The target is the acyl-CoA thioester hydrolase from Sphingomonas xinjiangensis.

Target sequence: MSDASTTTEMLIEVMPRDLNSAGLIDTAAYLRWVQAVVIRHWERFASKAAQDSTLWSAVKHVVSHEAAGRHEDHLVAHTRIKKLKGVRALFITTVTSGEKLLAEIESTWVCLDSSTKLPKALDPEVVRNFL

Starting binder: MDDLDDDLTDEEIDAEIDAEIERARARGRPPDAIVFIVPDGPRRIVRFALFRSDGEIAVRGRSLADDDDEVDRLLQAALDDFERAAQ

Backbone model:
Amino acid sequence: MSDASTTTEMLIEVMPRDLNSAGLIDTAAYLRWVQAVVIRHWERFASKAAQDSTLWSAVKHVVSHEAAGRHEDHLVAHTRIKKLKGVRALFITTVTSGEKLLAEIESTWVCLDSSTKLPKALDPEVVRNFL
Amino acid sequence: MDDLDDDLTDEEIDAEIDAEIERARARGRPPDAIVFIVPDGPRRIVRFALFRSDGEIAVRGRSLADDDDEVDRLLQAALDDFERAAQ
Repeated sequence: MSDASTTTEMLIEVMPRDLNSAGLIDTAAYLRWVQAVVIRHWERFASKAAQDSTLWSAVKHVVSHEAAGRHEDHLVAHTRIKKLKGVRALFITTVTSGEKLLAEIESTWVCLDSSTKLPKALDPEVVRNFL
Repeated sequence: MDDLDDDLTDEEIDAEIDAEIERARARGRPPDAIVFIVPDGPRRIVRFALFRSDGEIAVRGRSLADDDDEVDRLLQAALDDFERAAQ
């Protein structure tokens, strides 16, 4: 069975708002896609009860571009949890066009209780499901 | 101390940026952008640092957002402004 390296993939449809004035994918687009694929990873592995009781709040993104992306690229986002400690999770997300790496984003997230909005550690059972 | 609830000063952001630069050098590539999203009551403070191609900090900024959709729009606008200014 998969370990902490379990990867979730998401096909990306590049939209006009994802492009800067030079016709290249801008950094804000990558951050939107990171948020989407991380939430997809969570929903893939979390029970409905866990999903209903937990909010994920992004705290930090570190973005590195490897190559320029364009409207006609056929993109896939790939994310995995690199580290999970206490209330914090570190996700590594890459965006590729075919086998070409366009960007790597390292993102820190916090788990919050949906009703109190205070930081909450995930149940050990939930942690085991996607580590 | 809960890092995720703190209001980060410019000095704290600079220290975090330096740490990320050191990690990036170990990997052989510098970061292009670092973005922080900090709770401010019911709202969010969006703070960011953007880097020039030589790895030096080009700009750092902050914006106040009322919800997640506004965070997205503010980040998009700030990055667009940076890219125009960098040309």

All structures and binding outcomes here come from computation, and none has been measured.

The first design, E20A+V35L+L79A, is predicted to be deleterious, and the model cannot place it reliably on the target. In the starting binder, E20 on helix 1 forms a salt bridge with target K60, V35 on strand 1 pairs its backbone with target H61, and L79 on helix 2 rests against target T27 and A28. The alanines remove a charge pair and some nonpolar surface, but the mutations arrive together, so none can be singled out. The starting sequence remains the working design.

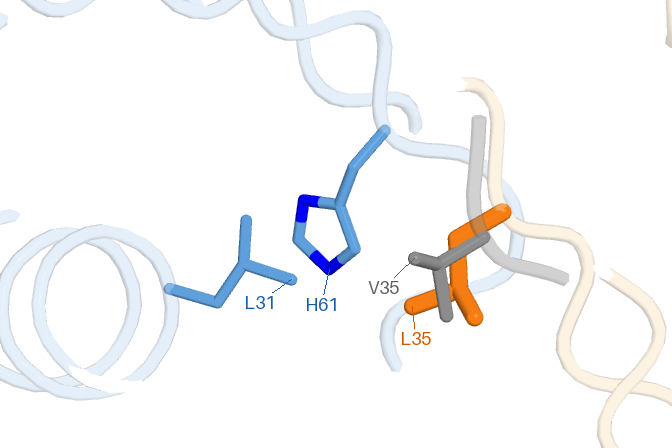
V35L beside target L31 and H61, with the old side chain in gray, the new one in orange and target residues in blue. The close-ups each come from a single predicted structure, whose polar contacts are dashed; only those that persist from model to model count as bonds in the text.

With L79T alone, predicted binding is stronger. The smaller threonine keeps the contact with target T27 and gives up A28, while binder D80 gains a hydrogen bond to the backbone of target S21. Helix 2 may be settling a little differently against this partly polar patch. L79T enters the working design.

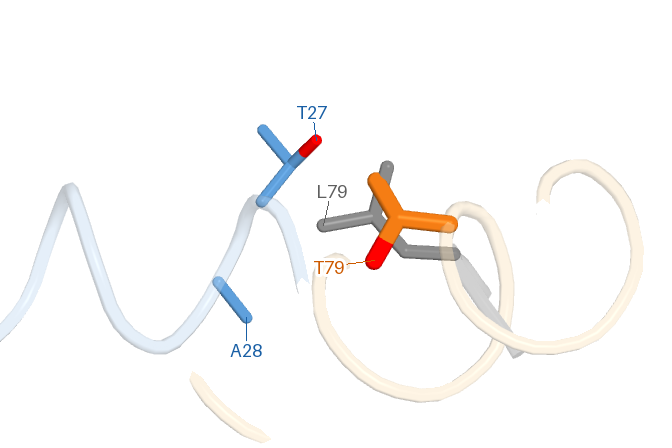
L79T with target T27 and A28.

F36Y, on strand 1, is predicted to be neutral. Either ring lies against target K60, and the added hydroxyl finds no steady partner on the target. The working design keeps F36.

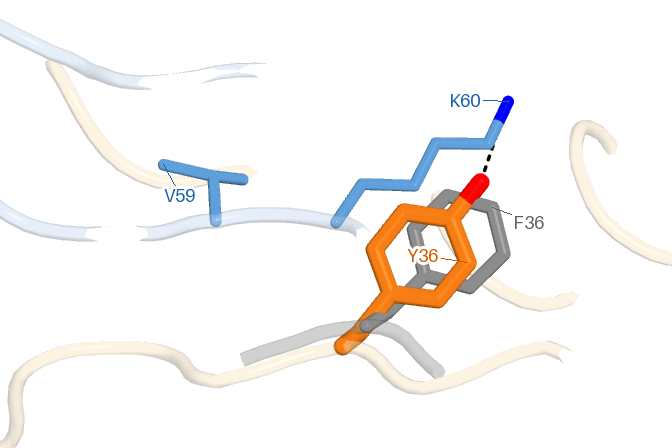
F36Y with target V59 and K60.

L75E, on helix 2, weakens predicted binding and leaves no trustworthy pose. The leucine only grazes target A28 and L31, so lost contact explains little. A charge may be costly in these nonpolar surroundings, or the binder's own fold may need the leucine. L75 stays.

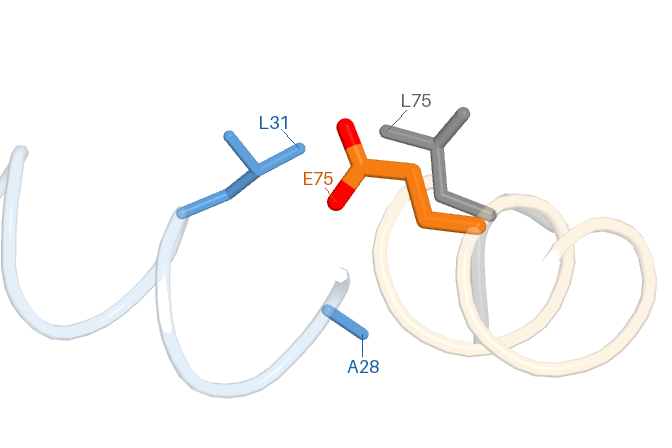
L75E with target A28 and L31.

V35I is predicted to be beneficial. The backbone hydrogen bond to target H61 is there before and after, so the contacts do not explain the gain. Isoleucine keeps the beta branching that suits a strand and adds a little nonpolar bulk, which may improve the fit. It is carried forward.

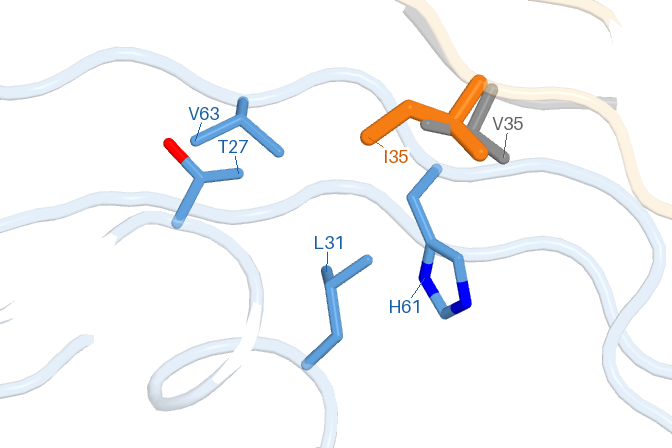
V35I with target T27, L31, H61 and V63.

The combination D32E+D80N+E83D is predicted to be advantageous. On strand 1, E32 keeps the backbone pairing with target V63 and now packs on it as well as on H65, though the hydrogen bond to the H65 backbone goes. On helix 2, N80 still bonds to target S21 and adds a bond from its backbone to target D26, an acid that may prefer a neutral neighbor. The shorter D83 loses the glutamate's hydrogen bonds to target N20 and T27. The credit cannot be divided, and all three mutations are kept.

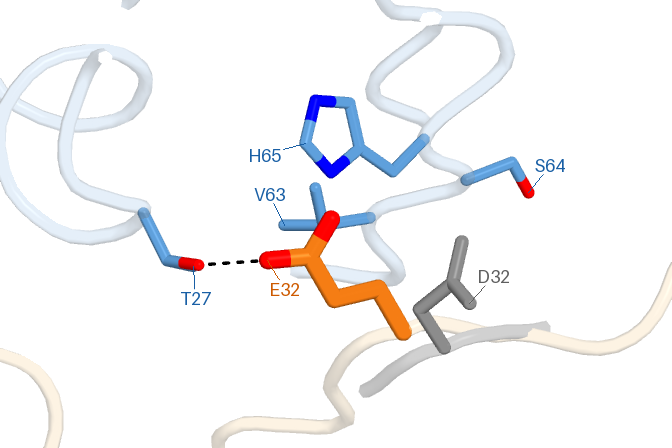
D32E with target T27, V63, S64 and H65.

On this background, L75E is predicted to be severely damaging, again without a dependable pose. The leucine still only brushes target A28 and L31, which suggests its value lies in something other than direct contact. The working design is unchanged.

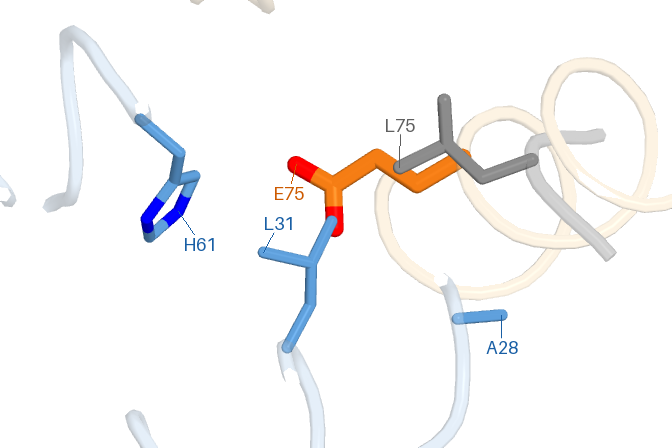
L75E with target A28, L31 and H61.

Predicted binding is stronger for L4F+D6R+P31R+T79L, and the binder shifts on the target. In the N-terminal loop, L4 had been touching target V110, whereas F4 nestles among target K83, K85, R88, A89, L90 and T108. The long aliphatic stems of lysine and arginine can make good walls for an aromatic ring. Binder position 6, previously without a steady contact, now hydrogen-bonds through its backbone to target R88, and binder D7 gains a salt bridge to the same arginine.

On strand 1, P31 made only glancing contact. R31 has the backbone NH that proline lacks, and it pairs with target H65 and packs against it, although binder E32 loses its pairing with target V63. Restoring L79 trades a hydrogen bond to target D26 for renewed packing on A28, so threonine is not essential there. With no single mutation isolated, the whole set becomes the working design.

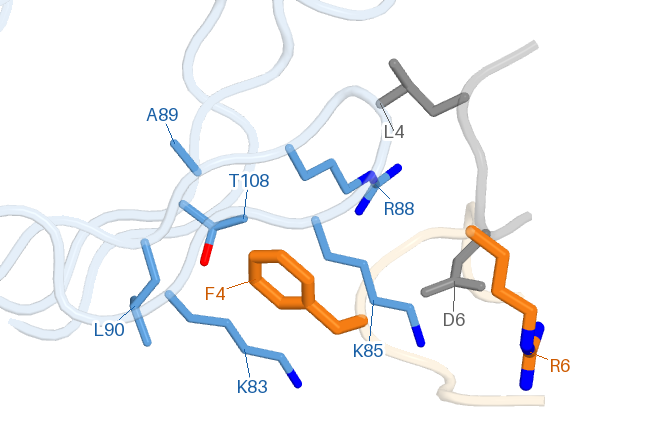
L4F and D6R with target K83, K85, R88, A89, L90 and T108, the old binder laid onto the new pose.

F4W+R6V+N80A+D83Y gives much weaker predicted binding and another shift in pose. W4 leaves the phenylalanine's site for target V59, perhaps because the larger ring does not fit. The bonds from binder positions 6 and 7 to target R88 disappear. On helix 2, position 80 makes little contact either way, while Y83 ends up on target H65, abandoning the hydrogen bonds that D83 makes to target T27 in the working design. These mutations are discarded.

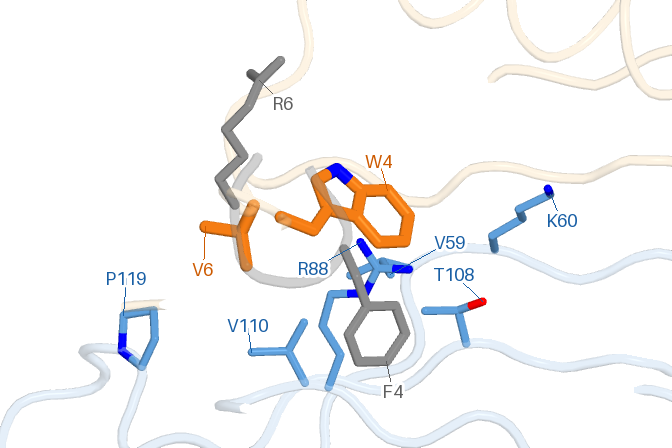
F4W and R6V with target V59, K60, R88, T108, V110 and P119, the old binder laid onto the new pose.

R31K+A33P+I37D+L79F is predicted to be highly deleterious, and no reliable complex emerges. Binder R31, A33 and I37 normally pair with the backbones of target H65, V63 and V59. Proline at 33 cannot donate a backbone hydrogen bond, and aspartate at 37 puts a charge where isoleucine packs on target A58 and V59. Either could disrupt the pairing, and F79 might also crowd target T27 and A28. None is adopted.

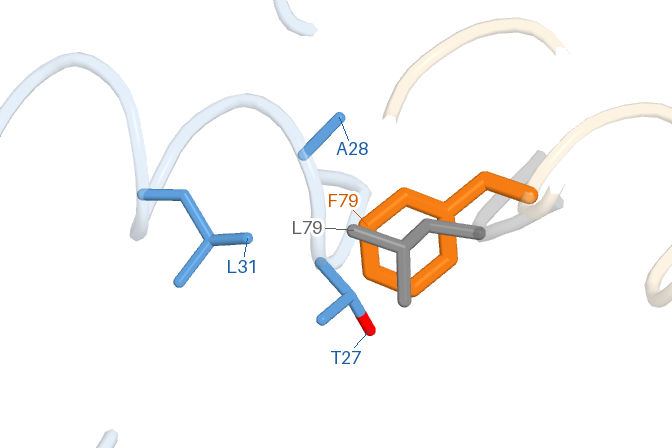
L79F with target T27, A28 and L31, the variant laid onto the earlier design's pose.

For A26K+I34L+R52D, predicted binding is weaker. Binder positions 26, on helix 1, and 52, on strand 2, have no steady target contact before or after. L34 actually gains packing on target V62, where I34 only skimmed H61. However, binder E20 loses its packing and salt bridge with target K60, so the cost may be indirect, through a change in how helix 1 sits. The working design stands.

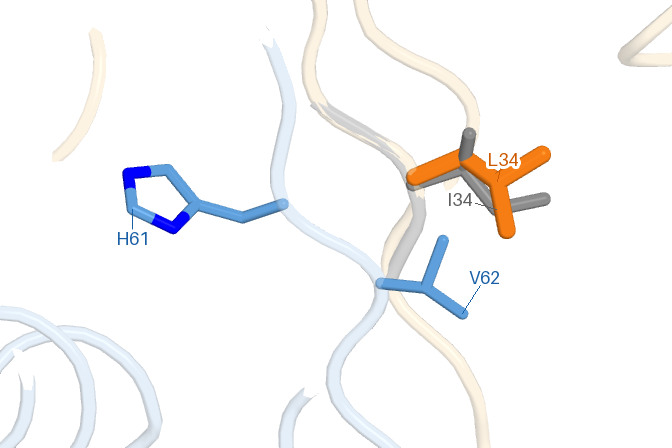
I34L with target H61 and V62.

D5N+R29E+L79Y+D83L is predicted to be very damaging. N5 still reaches the target loop around K85 and V87. Binder R29, in the loop before strand 1, forms salt bridges with target E66 and E104, whereas E29 makes no steady contact, as expected of an acid facing acids. Y79 moves from target T27 and A28 to D26, and L83 cannot replace the aspartate's hydrogen bonds to T27. Binder E20 also lets go of target K60. The charge reversal is a plausible cause among several, and the set is dropped.

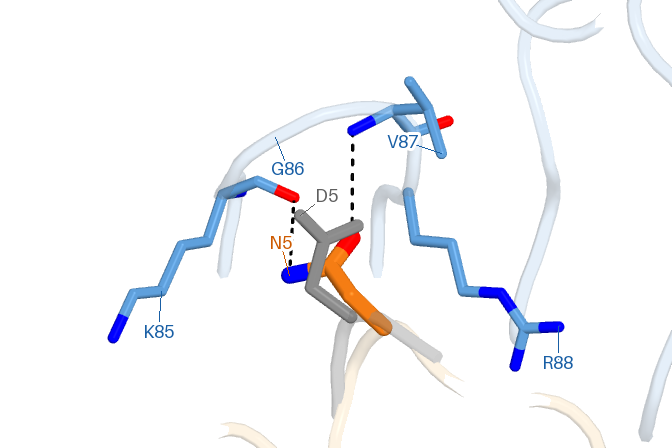
D5N with target K85, G86, V87 and R88.

L75E on the current working design is predicted to be deleterious. Neither side chain touches the target steadily here, so the contacts offer no explanation. A role in the binder's own packing would fit the penalty on each background, and L75 is retained.

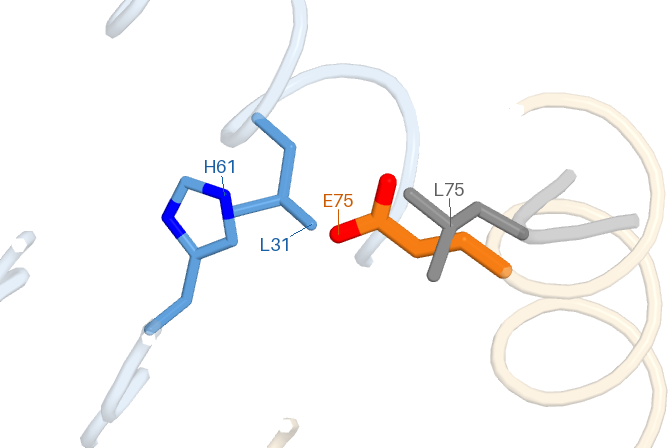
L75E with target L31 and H61.

Predicted binding falls sharply with D2E+R6W+I35Q+F36Y. Binder D2 forms salt bridges with target K83 and K85, which E2 fails to keep despite its identical charge. W6 packs on target V110, L112 and P119, but the backbone bond to R88 goes, and binder F4 loses part of its site. Q35 keeps the backbone pairing with target H61 without the isoleucine's packing, while Y36 adds a hydrogen bond to target K60. The new contacts apparently do not make up for the losses, and nothing is carried forward.

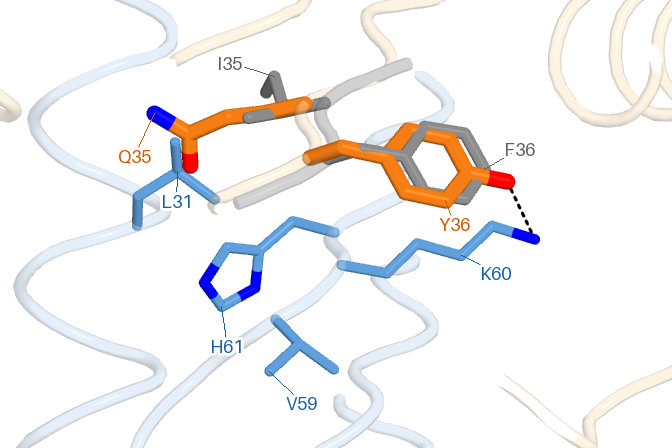
I35Q and F36Y with target L31, V59, K60 and H61.

F4S+E32D+I34Q+Q87N is also predicted to bind far more weakly, and its placement is uncertain. Serine cannot fill the space that F4 occupies, which makes it a likely contributor. The set also shortens binder E32, which bonds to target S64, and binder Q87, which rests on target A22, and it makes strand position 34 polar. The working design stays as it is.

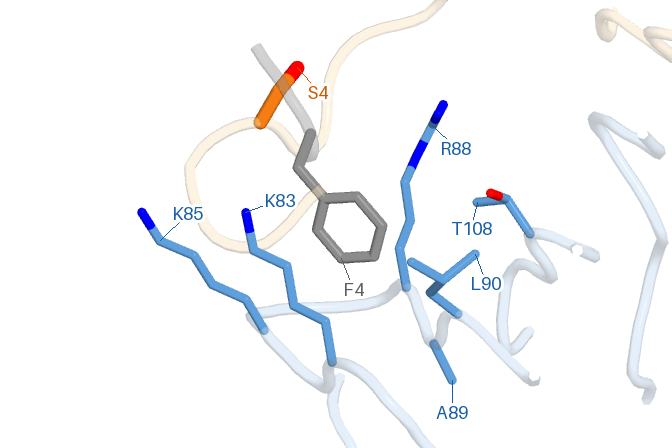
F4S with target K83, K85, R88, A89, L90 and T108, the variant laid onto the earlier design's pose.

F36Y alone on this background is predicted to be damaging. Tyrosine keeps the packing on target K60 and adds a hydrogen bond to it, while binder D83 loses its packing on target T27. The contacts do not clearly account for the penalty. Since the same mutation was neutral earlier, the hydroxyl seems to offer no benefit, and F36 stays.

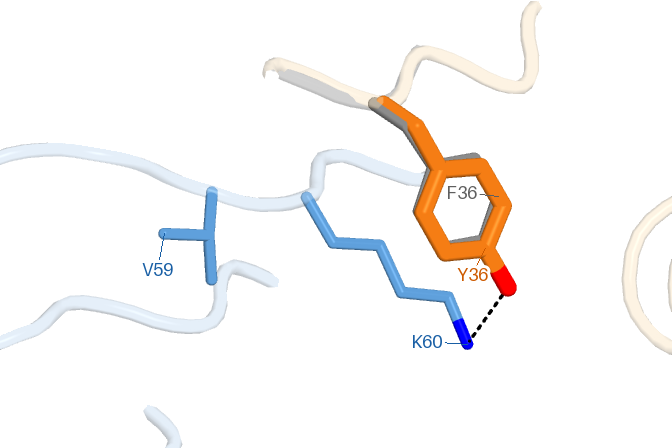
F36Y with target V59 and K60.

The best design overall is the one produced by L4F+D6R+P31R+T79L. Relative to the start it carries L4F+D6R+P31R+D32E+V35I+D80N+E83D, its modelled interface is confident, and its predicted binding is much stronger.

Final binder: MDDFDRDLTDEEIDAEIDAEIERARARGRPREAIIFIVPDGPRRIVRFALFRSDGEIAVRGRSLADDDDEVDRLLQAALNDFDRAAQ

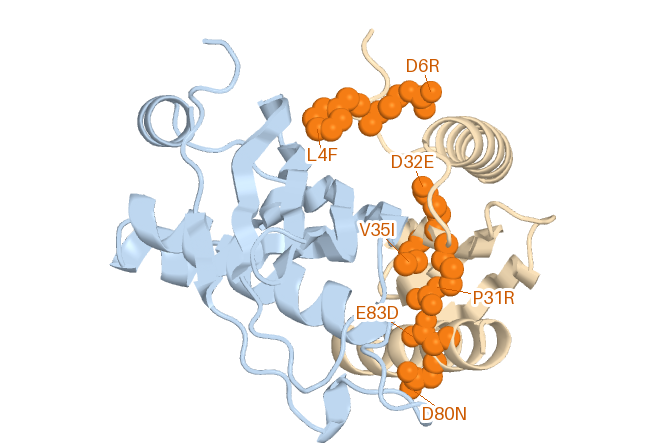
The whole final complex, with the target in pale blue, the binder in pale orange and side chains that differ from the start as orange spheres.

The predictions favor a binder that lays a strand along target V59 to H65, with backbone pairing from binder positions 31, 33, 35 and 37. Isoleucine suits 35 and 37, and phenylalanine suits 36. Around that strand, they favor complementary charges: binder E16 and E20 for target K60, R29 for target E66 and E104, and D2 and D7 for target K83, K85 and R88. Phenylalanine at binder position 4 fills the site among those basic residues and L90. On helix 2, leucine or threonine at 79 fits against target T27, and aspartate at 83 can hydrogen-bond to it.

The clearest thing to avoid is glutamate at binder position 75, even though that position hardly meets the target, and tyrosine at 36 brings no predicted gain. Proline or aspartate in the middle or end of the paired strand, an acid at 29, tryptophan or serine at 4, and aromatic rings at 79 all appear in designs with much weaker predicted binding, though only alongside other mutations.